The starting design was a 94-residue minibinder with three helices, modelled against an ANTAR domain-containing protein from Mycobacterium.

Target sequence: MGSTGGSQPMTANRGPAAISSGSNSGRVLDTARGILIALRRCPAETAFDELHNAAQRHRLPVFEIAWALVHLAVEGSTPCRSFVDAQSAARREWGQLFAHAAA

Starting binder: SPSTSADLWDRLYRLFKEFFMFNDRIDRAQEQGEVDIEDLRRLLSITEEIIELLRRLIQMYEERNPFAAIIFENLLDDFQDIREEVREEIEEND

Predicted starting complex, target first:
């Protein structure tokens, strides 16, 4: 009977777990984190910290540098015209990991 | 394929930025109880374009870089789920 109302009983929990439930940008971040885990063979939290530390060093949004890592892993140094600063940052941070990947 | 690959990456990046902008806008509007159906329709359209591009990227890489194809397949699954969620939200606000 009452299926039209909004979510009535939601109590806002402001803890770390109360981050937006619809955060879809996390999916792209998870992809970049997976690449780092595979290459460095490190815990997931270490890869998470590495992405955020890289973003801070280059003063770029974490999404930008994470996506640039995905691009670097797939295309190497082949540039595209967008997110150029992030591509450059990713090459500085992780370029040596891929230097011998061309087989 | 330097030019074709770069064009798909550039277009996907632009669509991701638009997607996140509208997604954040809708999230904030939902907290206020005032979702604009036009924003939901824009998000759906962007999501469908992303899905199309991801399929093209999978096809491009499936033989030459199976690792890359797997990456894009996982993203495709994610955006297909997102598309269904947005469609349901539009139906509820119809």
């Amino acid at each position: 009977m009452g299926s039209t109302g909004g979510s009535q009983p939601m109590t806002a929990n402001r803890g770390p777990a109360a981050i937006s439930s619809g955060s879809n940008s996390g999916r792209v971040l998870d992809t970049a984190r997976g690449i780092l885990i595979a290459l460095r063979r490190c815990p997931a939290e270490t890869a998470f910290d590495e992405l955020h530390n890289a973003a801070q060093r280059h003063r770029l949004p974490v999404f930008e540098i994470a996506w640039a890592l995905v691009h670097l892993a797939v295309e190497g140094s082949t540039p595209c015209r967008s997110f150029v600063d992030a591509q450059s940052a990713a090459r500085r941070e992780w370029g040596q990991l891929f230097a011998h990947a061309a087989a | 394929s330097p030019s074709t690959s770069a064009d798909l990456w550039d277009r996907l990046y632009r669509l991701f930025k638009e997607f996140f902008m509208f997604n954040d806008r809708i999230d904030r509007a939902q907290e206020q109880g005032e979702v604009d159906i036009e924003d939901l329709r824009r998000l759906l359209s962007i999501t469908e374009e992303i899905i199309e591009l991801l399929r093209r990227l999978i096809q491009m890489y499936e033989e030459r870089n199976p690792f890359a194809a797997i990456i894009f397949e996982n993203l495709l699954d994610d955006f297909q789920d997102i598309r269904e969620e947005v469609r349901e939200e539009i139906e509820e606000n119809d």

Helix 1 supplied most of the interface. Its Trp9, Leu12, Tyr13, Phe16 and Phe20 lay along the target surface around Phe63 and Trp67, while its Asp10 hydrogen-bonded to the target loop at Arg81 and Ser82. Helix 2 reached target Val74 and Glu75, and helix 3 ran past target Asn24, Arg27 and Thr31.

All structures and outcomes here came from computation, and no affinity was measured. Each design added mutations to the current lead, initially the starting binder, and replaced it only if predicted to be better.

## Design 1

In p.Phe16Tyr + p.Tyr61Lys, two binder aromatics changed. Phe16 had rested against target Val28, Phe63 and Trp67, and Tyr61 against target Val74 and Glu75, with a hydrogen bond to the latter. The result was a predicted loss.

Tyr16 added a hydrogen bond to the backbone of target Asn24. Lys61 formed a salt bridge with target Glu75, but binder Arg64 lost its own, so one charge pair may simply have displaced another.

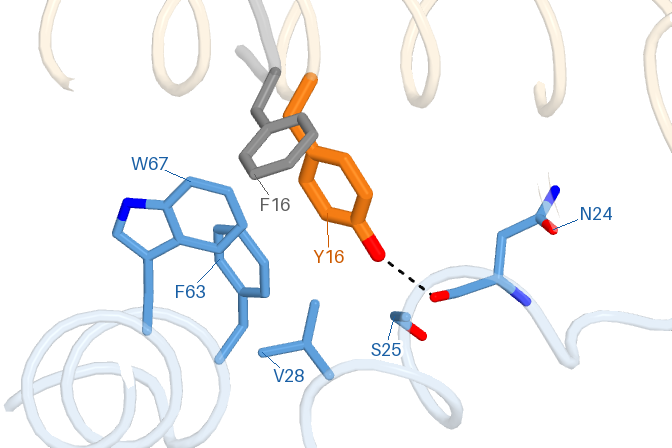
The p.Phe16Tyr site, with the old side chain gray, the new one orange, and target residues including Asn24, Val28, Phe63 and Trp67 blue. Each close-up shows one of several predicted models, with close polar atoms joined by dashes; the text counts only contacts that most of the models share.

## Design 2

Next came p.Tyr13Val + p.Ile71Val + p.Phe72Leu. Binder Tyr13 had spanned target Phe63, Glu64, Ser82 and Phe83, hydrogen-bonding to Glu64. Ile71 had touched target Thr31, and Phe72 had grazed target Trp67. Predicted binding was sharply reduced.

Val13 contacted target Trp67, Ser82 and Phe83 but missed Phe63 and Glu64, while the other new residues offered little. Shortening a side chain that linked target helix and loop probably contributed.

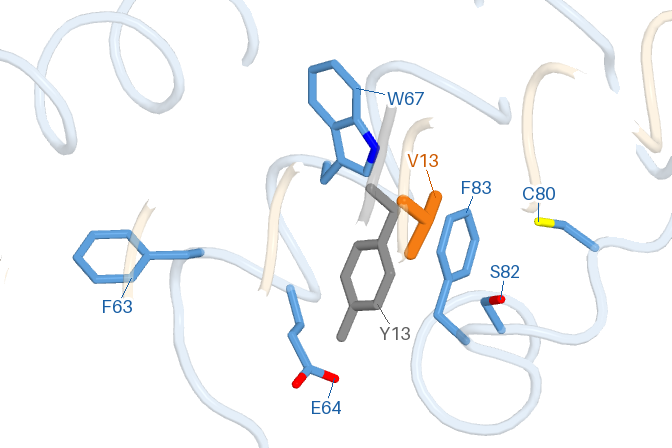
Mutation p.Tyr13Val among target Phe63, Glu64, Trp67, Ser82 and Phe83.

## Design 3

The pair p.Lys17Ala + p.Ile71Val trimmed a lysine that brushed target Glu64 and the isoleucine beside target Thr31. It came out behind in the prediction.

Ala17 had no stable partner, Val71 still met target Thr31, and binder Ile82 left target Asn24. Removing a positive charge near a glutamate may have mattered, but these small changes offered no clear explanation.

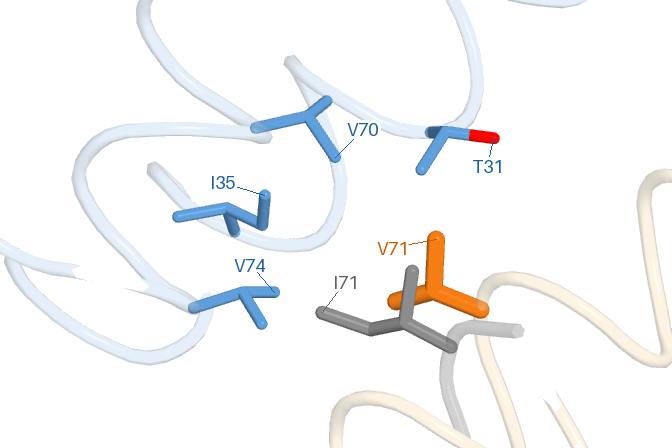
Mutation p.Ile71Val beside target Thr31, Ile35, Val70 and Val74.

## Design 4

With p.Phe16Met + p.Asp27Glu + p.Phe67Asn, the ring against target Val28, Phe63 and Trp67 was replaced, along with residues skimming target Ser20 and Ile35, respectively. The modelled interface deteriorated.

Met16 retained only target Phe63, Glu27 stayed marginal, and Asn67 made no lasting contact. A narrow, flexible methionine probably filled the hydrophobic site less well than a broad ring.

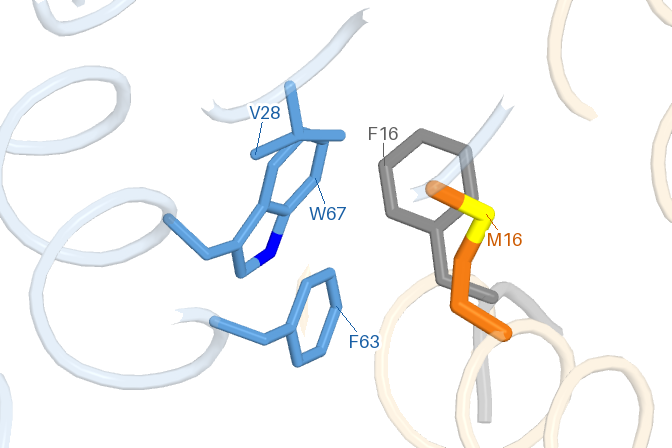
Mutation p.Phe16Met with target Val28, Phe63 and Trp67.

## Design 5

This design combined p.Phe20Leu + p.Tyr61Lys + p.Asp78Gly. Binder Phe20 had covered target Ser25 and Phe63, Tyr61 had met target Val74 and Glu75, and Asp78 had formed a salt bridge with target Arg27. Predicted binding was essentially unchanged.

Leu20 kept the same partners, suggesting that an aliphatic side chain could serve there. Lys61 again took over binder Arg64's salt bridge. Gly78 gave up its predecessor's charge pair, which therefore seemed dispensable in this combination.

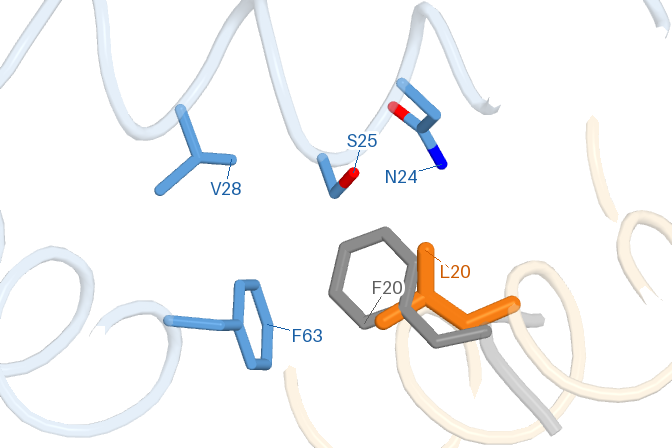
Mutation p.Phe20Leu near target Asn24, Ser25, Val28 and Phe63.

## Design 6

Before p.Asp10Thr + p.Leu75Glu, binder Asp10 had hydrogen-bonded to the backbone of target Arg81 and Ser82 and to the serine's side chain. Leu75 had leaned on target Trp67. The design was a poorer predicted binder.

Thr10 bonded to target Ser82 but lost the backbone bonds, and Glu75 no longer reached target Trp67. Either a looser hold on the loop or a charge replacing a hydrophobic contact could have been responsible.

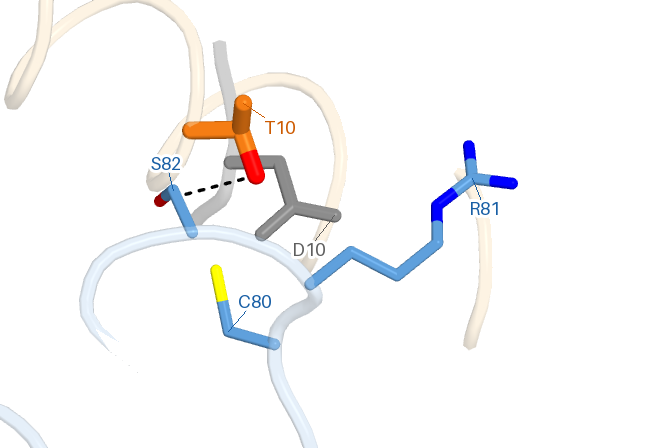
Mutation p.Asp10Thr at target Cys80, Arg81 and Ser82.

## Design 7

The mutations were p.Trp9Gln + p.Asn65Ile + p.Phe67Ile. Binder Trp9 had nestled among target Trp67, Val70, His71, Val74, Glu75 and Cys80. Asn65 had bonded to the backbone of target Val74, and Phe67 had grazed target Ile35. A large predicted loss followed.

Gln9 made only glancing contacts, Ile65 lacked the hydrogen bond, and Ile67 had no steady partner. Emptying the tryptophan's broad site was the likeliest cause, although it was not tested alone.

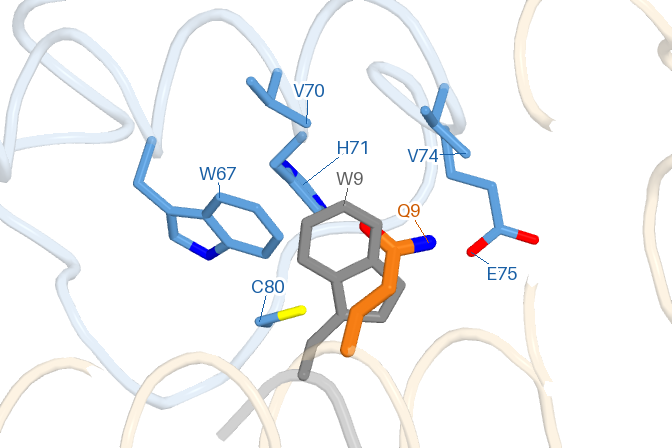
Mutation p.Trp9Gln among target Trp67, Val70, His71, Val74, Glu75 and Cys80.

## Design 8

In p.Asp10Leu + p.Arg64Gln, neutral residues replaced the aspartate at the target loop and the arginine paired with target Glu75. Predicted binding was reduced.

Leu10 merely rested on target Ser82, and Gln64 found no regular partner. A leucine side chain cannot accept hydrogen bonds from backbone amides, which plausibly compounded the loss of the salt bridge.

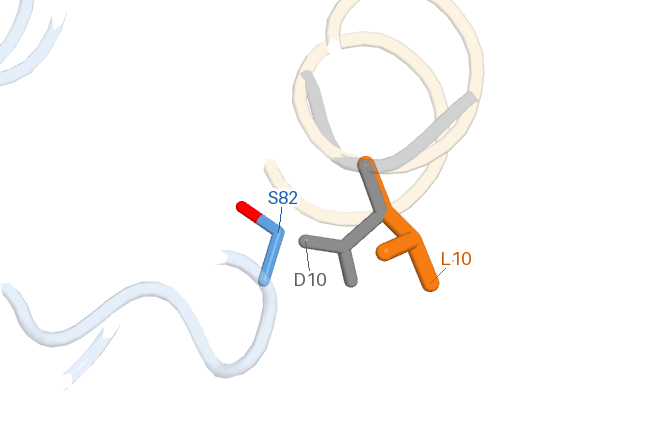
Mutation p.Asp10Leu beside target Ser82, with the old binder overlaid on the new pose.

## Design 9

The set p.Tyr13Ser + p.Tyr61Lys + p.Asp78Gly changed the tyrosine spanning target Phe63, Glu64, Ser82 and Phe83, plus partners of target Glu75 and Arg27. It came out far behind in the prediction.

Ser13 hydrogen-bonded to target Trp67 and touched target Phe83, losing the rest. Design 5 had carried the same Lys61 and Gly78 without a net penalty, so the missing ring at position 13 was the probable cause, consistent with design 2.

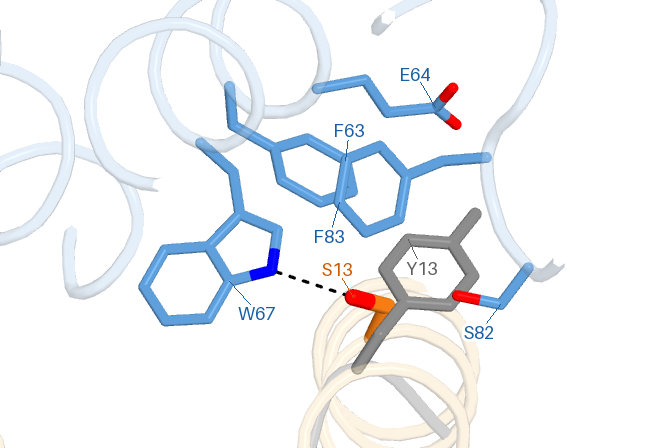
Mutation p.Tyr13Ser with target Phe63, Glu64, Trp67, Ser82 and Phe83.

## Design 10

Here p.Trp9Phe + p.Asn23Asp + p.Asp27Glu altered the tryptophan seated by target Trp67 and His71, an asparagine bonded to target Asn24, and an aspartate brushing target Ser20. The prediction was about level with the current lead.

Phe9 preserved most of the packing, suggesting that a smaller nonpolar ring could occupy this site. Asp23 kept the bond to target Asn24, and Glu27 gained one to target Ser21, possibly masking some cost.

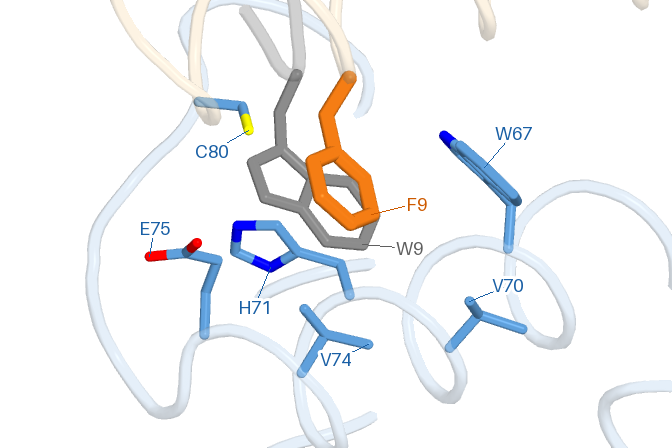
Mutation p.Trp9Phe amid target Trp67, Val70, His71, Val74 and Cys80.

## Design 11

Three conservative mutations, p.Asp10Glu + p.Lys17Arg + p.Asp78Asn, affected residues that had respectively held the target loop, grazed target Glu64 and paired with target Arg27. Together they gave a predicted loss.

Glu10 touched target Ser82 without the loop hydrogen bonds, Arg17 remained peripheral, and Asn78 exchanged a salt bridge for a backbone hydrogen bond. Charge alone was apparently insufficient at position 10, where an extra methylene may have spoiled the geometry.

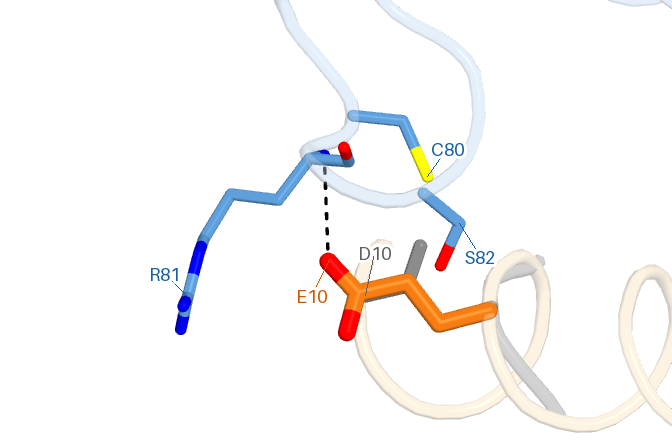
Mutation p.Asp10Glu at target Cys80, Arg81 and Ser82.

## Design 12

In p.Phe19Leu + p.Tyr61Arg + p.Ile82His, the original Phe19 and Ile82 had both contacted target Asn24, while Tyr61 had engaged target Val74 and Glu75. The modelled interface held roughly steady.

Leu19 and His82 both stayed against target Asn24, suggesting tolerant positions. Arg61 made no persistent contact, but new hydrogen bonds elsewhere, including one from binder Trp9 to target Glu75, may have compensated.

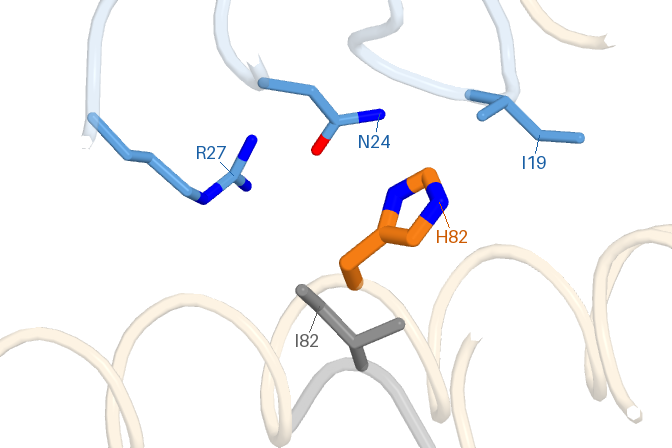
Mutation p.Ile82His near target Ile19, Asn24 and Arg27.

## Design 13

The pair p.Phe67Tyr + p.Leu75Met changed a ring skimming target Ile35 and the leucine against target Trp67. There was no appreciable predicted gain or loss.

Tyr67 remained at the margin, and Met75 maintained the contact with target Trp67. Methionine, hydrophobic and similar in size, seemed an adequate substitute for leucine.

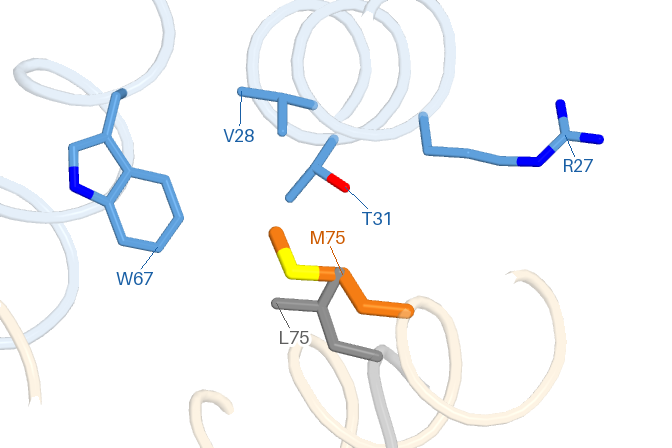
Mutation p.Leu75Met with target Arg27, Val28, Thr31 and Trp67.

## Design 14

This design carried p.Trp9Tyr + p.Leu12Met + p.Asn65Gln. Binder Trp9 had filled its broad site, Leu12 had adjoined target Trp67, and Asn65 had bonded to the backbone of target Val74. It was a poorer predicted binder.

Met12 and Gln65 kept those contacts, but Tyr9 lost target Val70 and Val74, and the binder shifted. Since phenylalanine had been tolerated, the added hydroxyl may have suited this site poorly, though the other mutations could also have contributed.

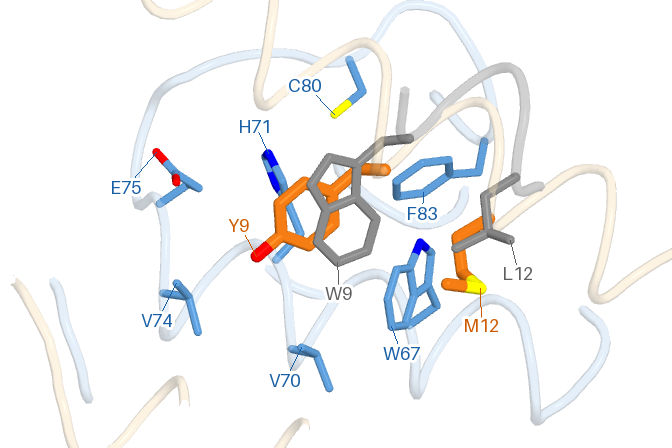
Mutations p.Trp9Tyr + p.Leu12Met with target residues including Trp67, Val70, His71 and Val74.

## Design 15

With p.Phe19Met + p.Asp27Asn + p.Ile82Val, two hydrophobic neighbours of target Asn24 changed, as did the aspartate that brushed target Ser20. Predicted binding improved, and this design became the current lead.

Met19 stayed on target Asn24, Asn27 hydrogen-bonded to target Ser21, and Val82 met both target Asn24 and Arg27. Binder Asp7 also gained a salt bridge with target Arg81. A closer fit around target Ser21 to Arg27 was plausible, but no single mutation could be credited.

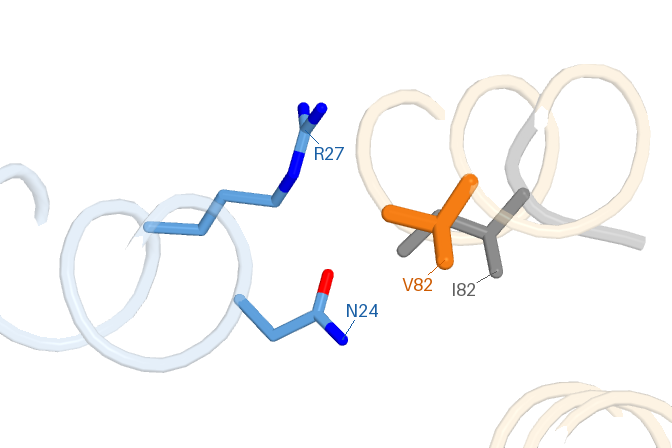
Mutation p.Ile82Val beside target Asn24 and Arg27.

## Design 16

On that background, p.Tyr61Ala + p.Leu75Val shortened the tyrosine against target Val74 and Glu75 and the leucine against target Trp67. The modelled interface deteriorated.

Ala61 scarcely reached the tyrosine's partners, and Val75 only grazed target Thr31. Design 12 had lost similar contacts without a net penalty, so these losses were at most a partial explanation.

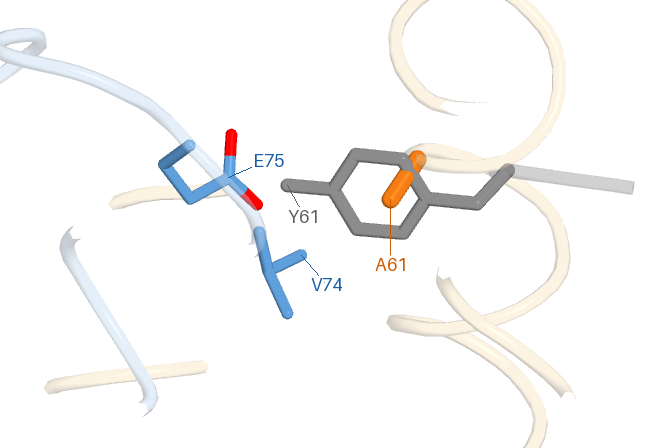
Mutation p.Tyr61Ala beside target Val74 and Glu75.

## Design 17

The next pair was p.Asn23Asp + p.Tyr61Lys. In the current lead, binder Asn23 only skimmed target Ile19, Ser20, Ser21 and Asn24, while Tyr61 still engaged target Val74 and Glu75. The design came out ahead in the prediction and became the current lead.

Asp23 settled against target Ser21 and hydrogen-bonded to target Asn24. Lys61 kept target Val74 and formed a salt bridge with target Glu75, to which binder Trp9 also bonded. Both mutations had appeared in designs without a gain, so their value probably depended on the accompanying residues.

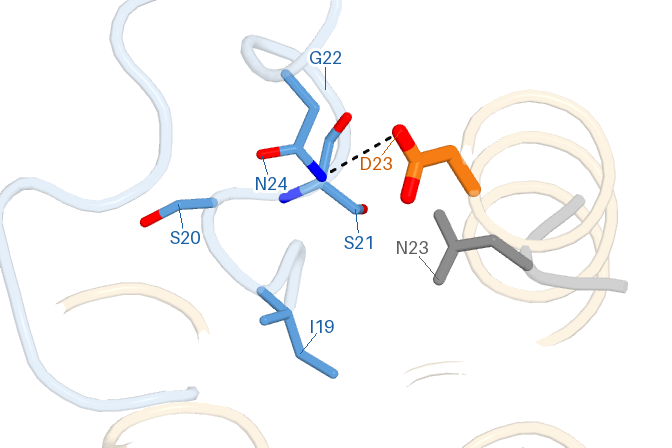
Mutation p.Asn23Asp near target Ile19, Ser20, Ser21 and Asn24.

## Design 18

Before p.Asp10Glu + p.Phe16Tyr + p.Phe72Tyr, binder Asp10 had held the target loop through hydrogen bonds and a salt bridge to Arg81. Phe16 had contacted target Val28, Phe63 and Trp67, and Phe72 had met target Val74. Predicted binding was greatly reduced.

The binder moved on the target. Glu10 kept the hydrogen bonds this time but lost the salt bridge, Tyr16 left target Phe63, and Tyr72 bonded to target Glu75. Glu10 and Tyr16 had each featured in an earlier loss, suggesting that even modest enlargement disturbed these sites.

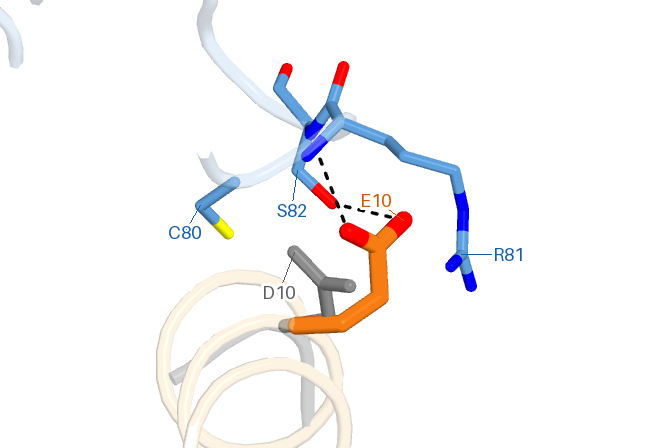
Mutation p.Asp10Glu with target Cys80, Arg81 and Ser82.

## What the predictions favored

Design 17 was the best predicted binder overall, carrying p.Phe19Met + p.Asn23Asp + p.Asp27Asn + p.Tyr61Lys + p.Ile82Val relative to the start.

Final binder: SPSTSADLWDRLYRLFKEMFMFDDRINRAQEQGEVDIEDLRRLLSITEEIIELLRRLIQMKEERNPFAAIIFENLLDDFQDVREEVREEIEEND

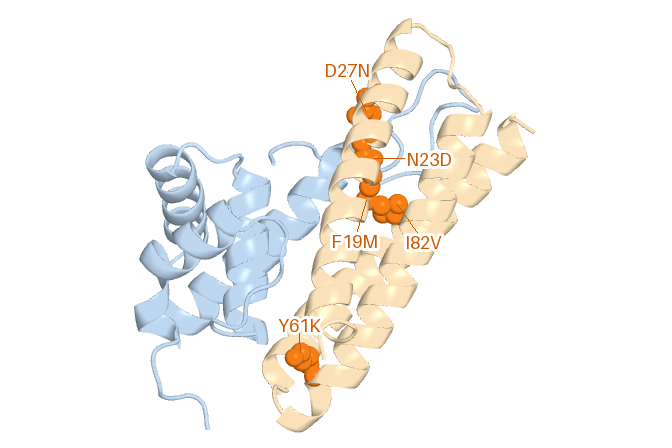
The final complex, with the target pale blue, the binder pale orange, and side chains that differ from the start shown as orange spheres.

The predictions favored preserving the core of binder helix 1. Position 9 called for a large hydrophobic ring, tryptophan or possibly phenylalanine, beside target Trp67, Val70 and Val74. Position 10 suited aspartate, whose short carboxylate engaged the target loop. Tyrosine at 13 bridged that loop and the target helix, and phenylalanine at 16 fitted against target Val28, Phe63 and Trp67. Designs with glutamine or tyrosine at 9, small residues at 13, or any tested replacement at 10 or 16 fell behind, making these the changes to avoid.

Around the core, binder position 20 tolerated leucine, and position 75 tolerated methionine, whereas glutamate and valine there appeared only in losses. The predicted gains came at the edges, with hydrogen-bonding residues at 23 and 27 facing target Asn24 and Ser21, methionine at 19 and valine at 82 nearby, and lysine at 61 opposite target Glu75. Because mutations always came in groups, these preferences remained inferences from combinations.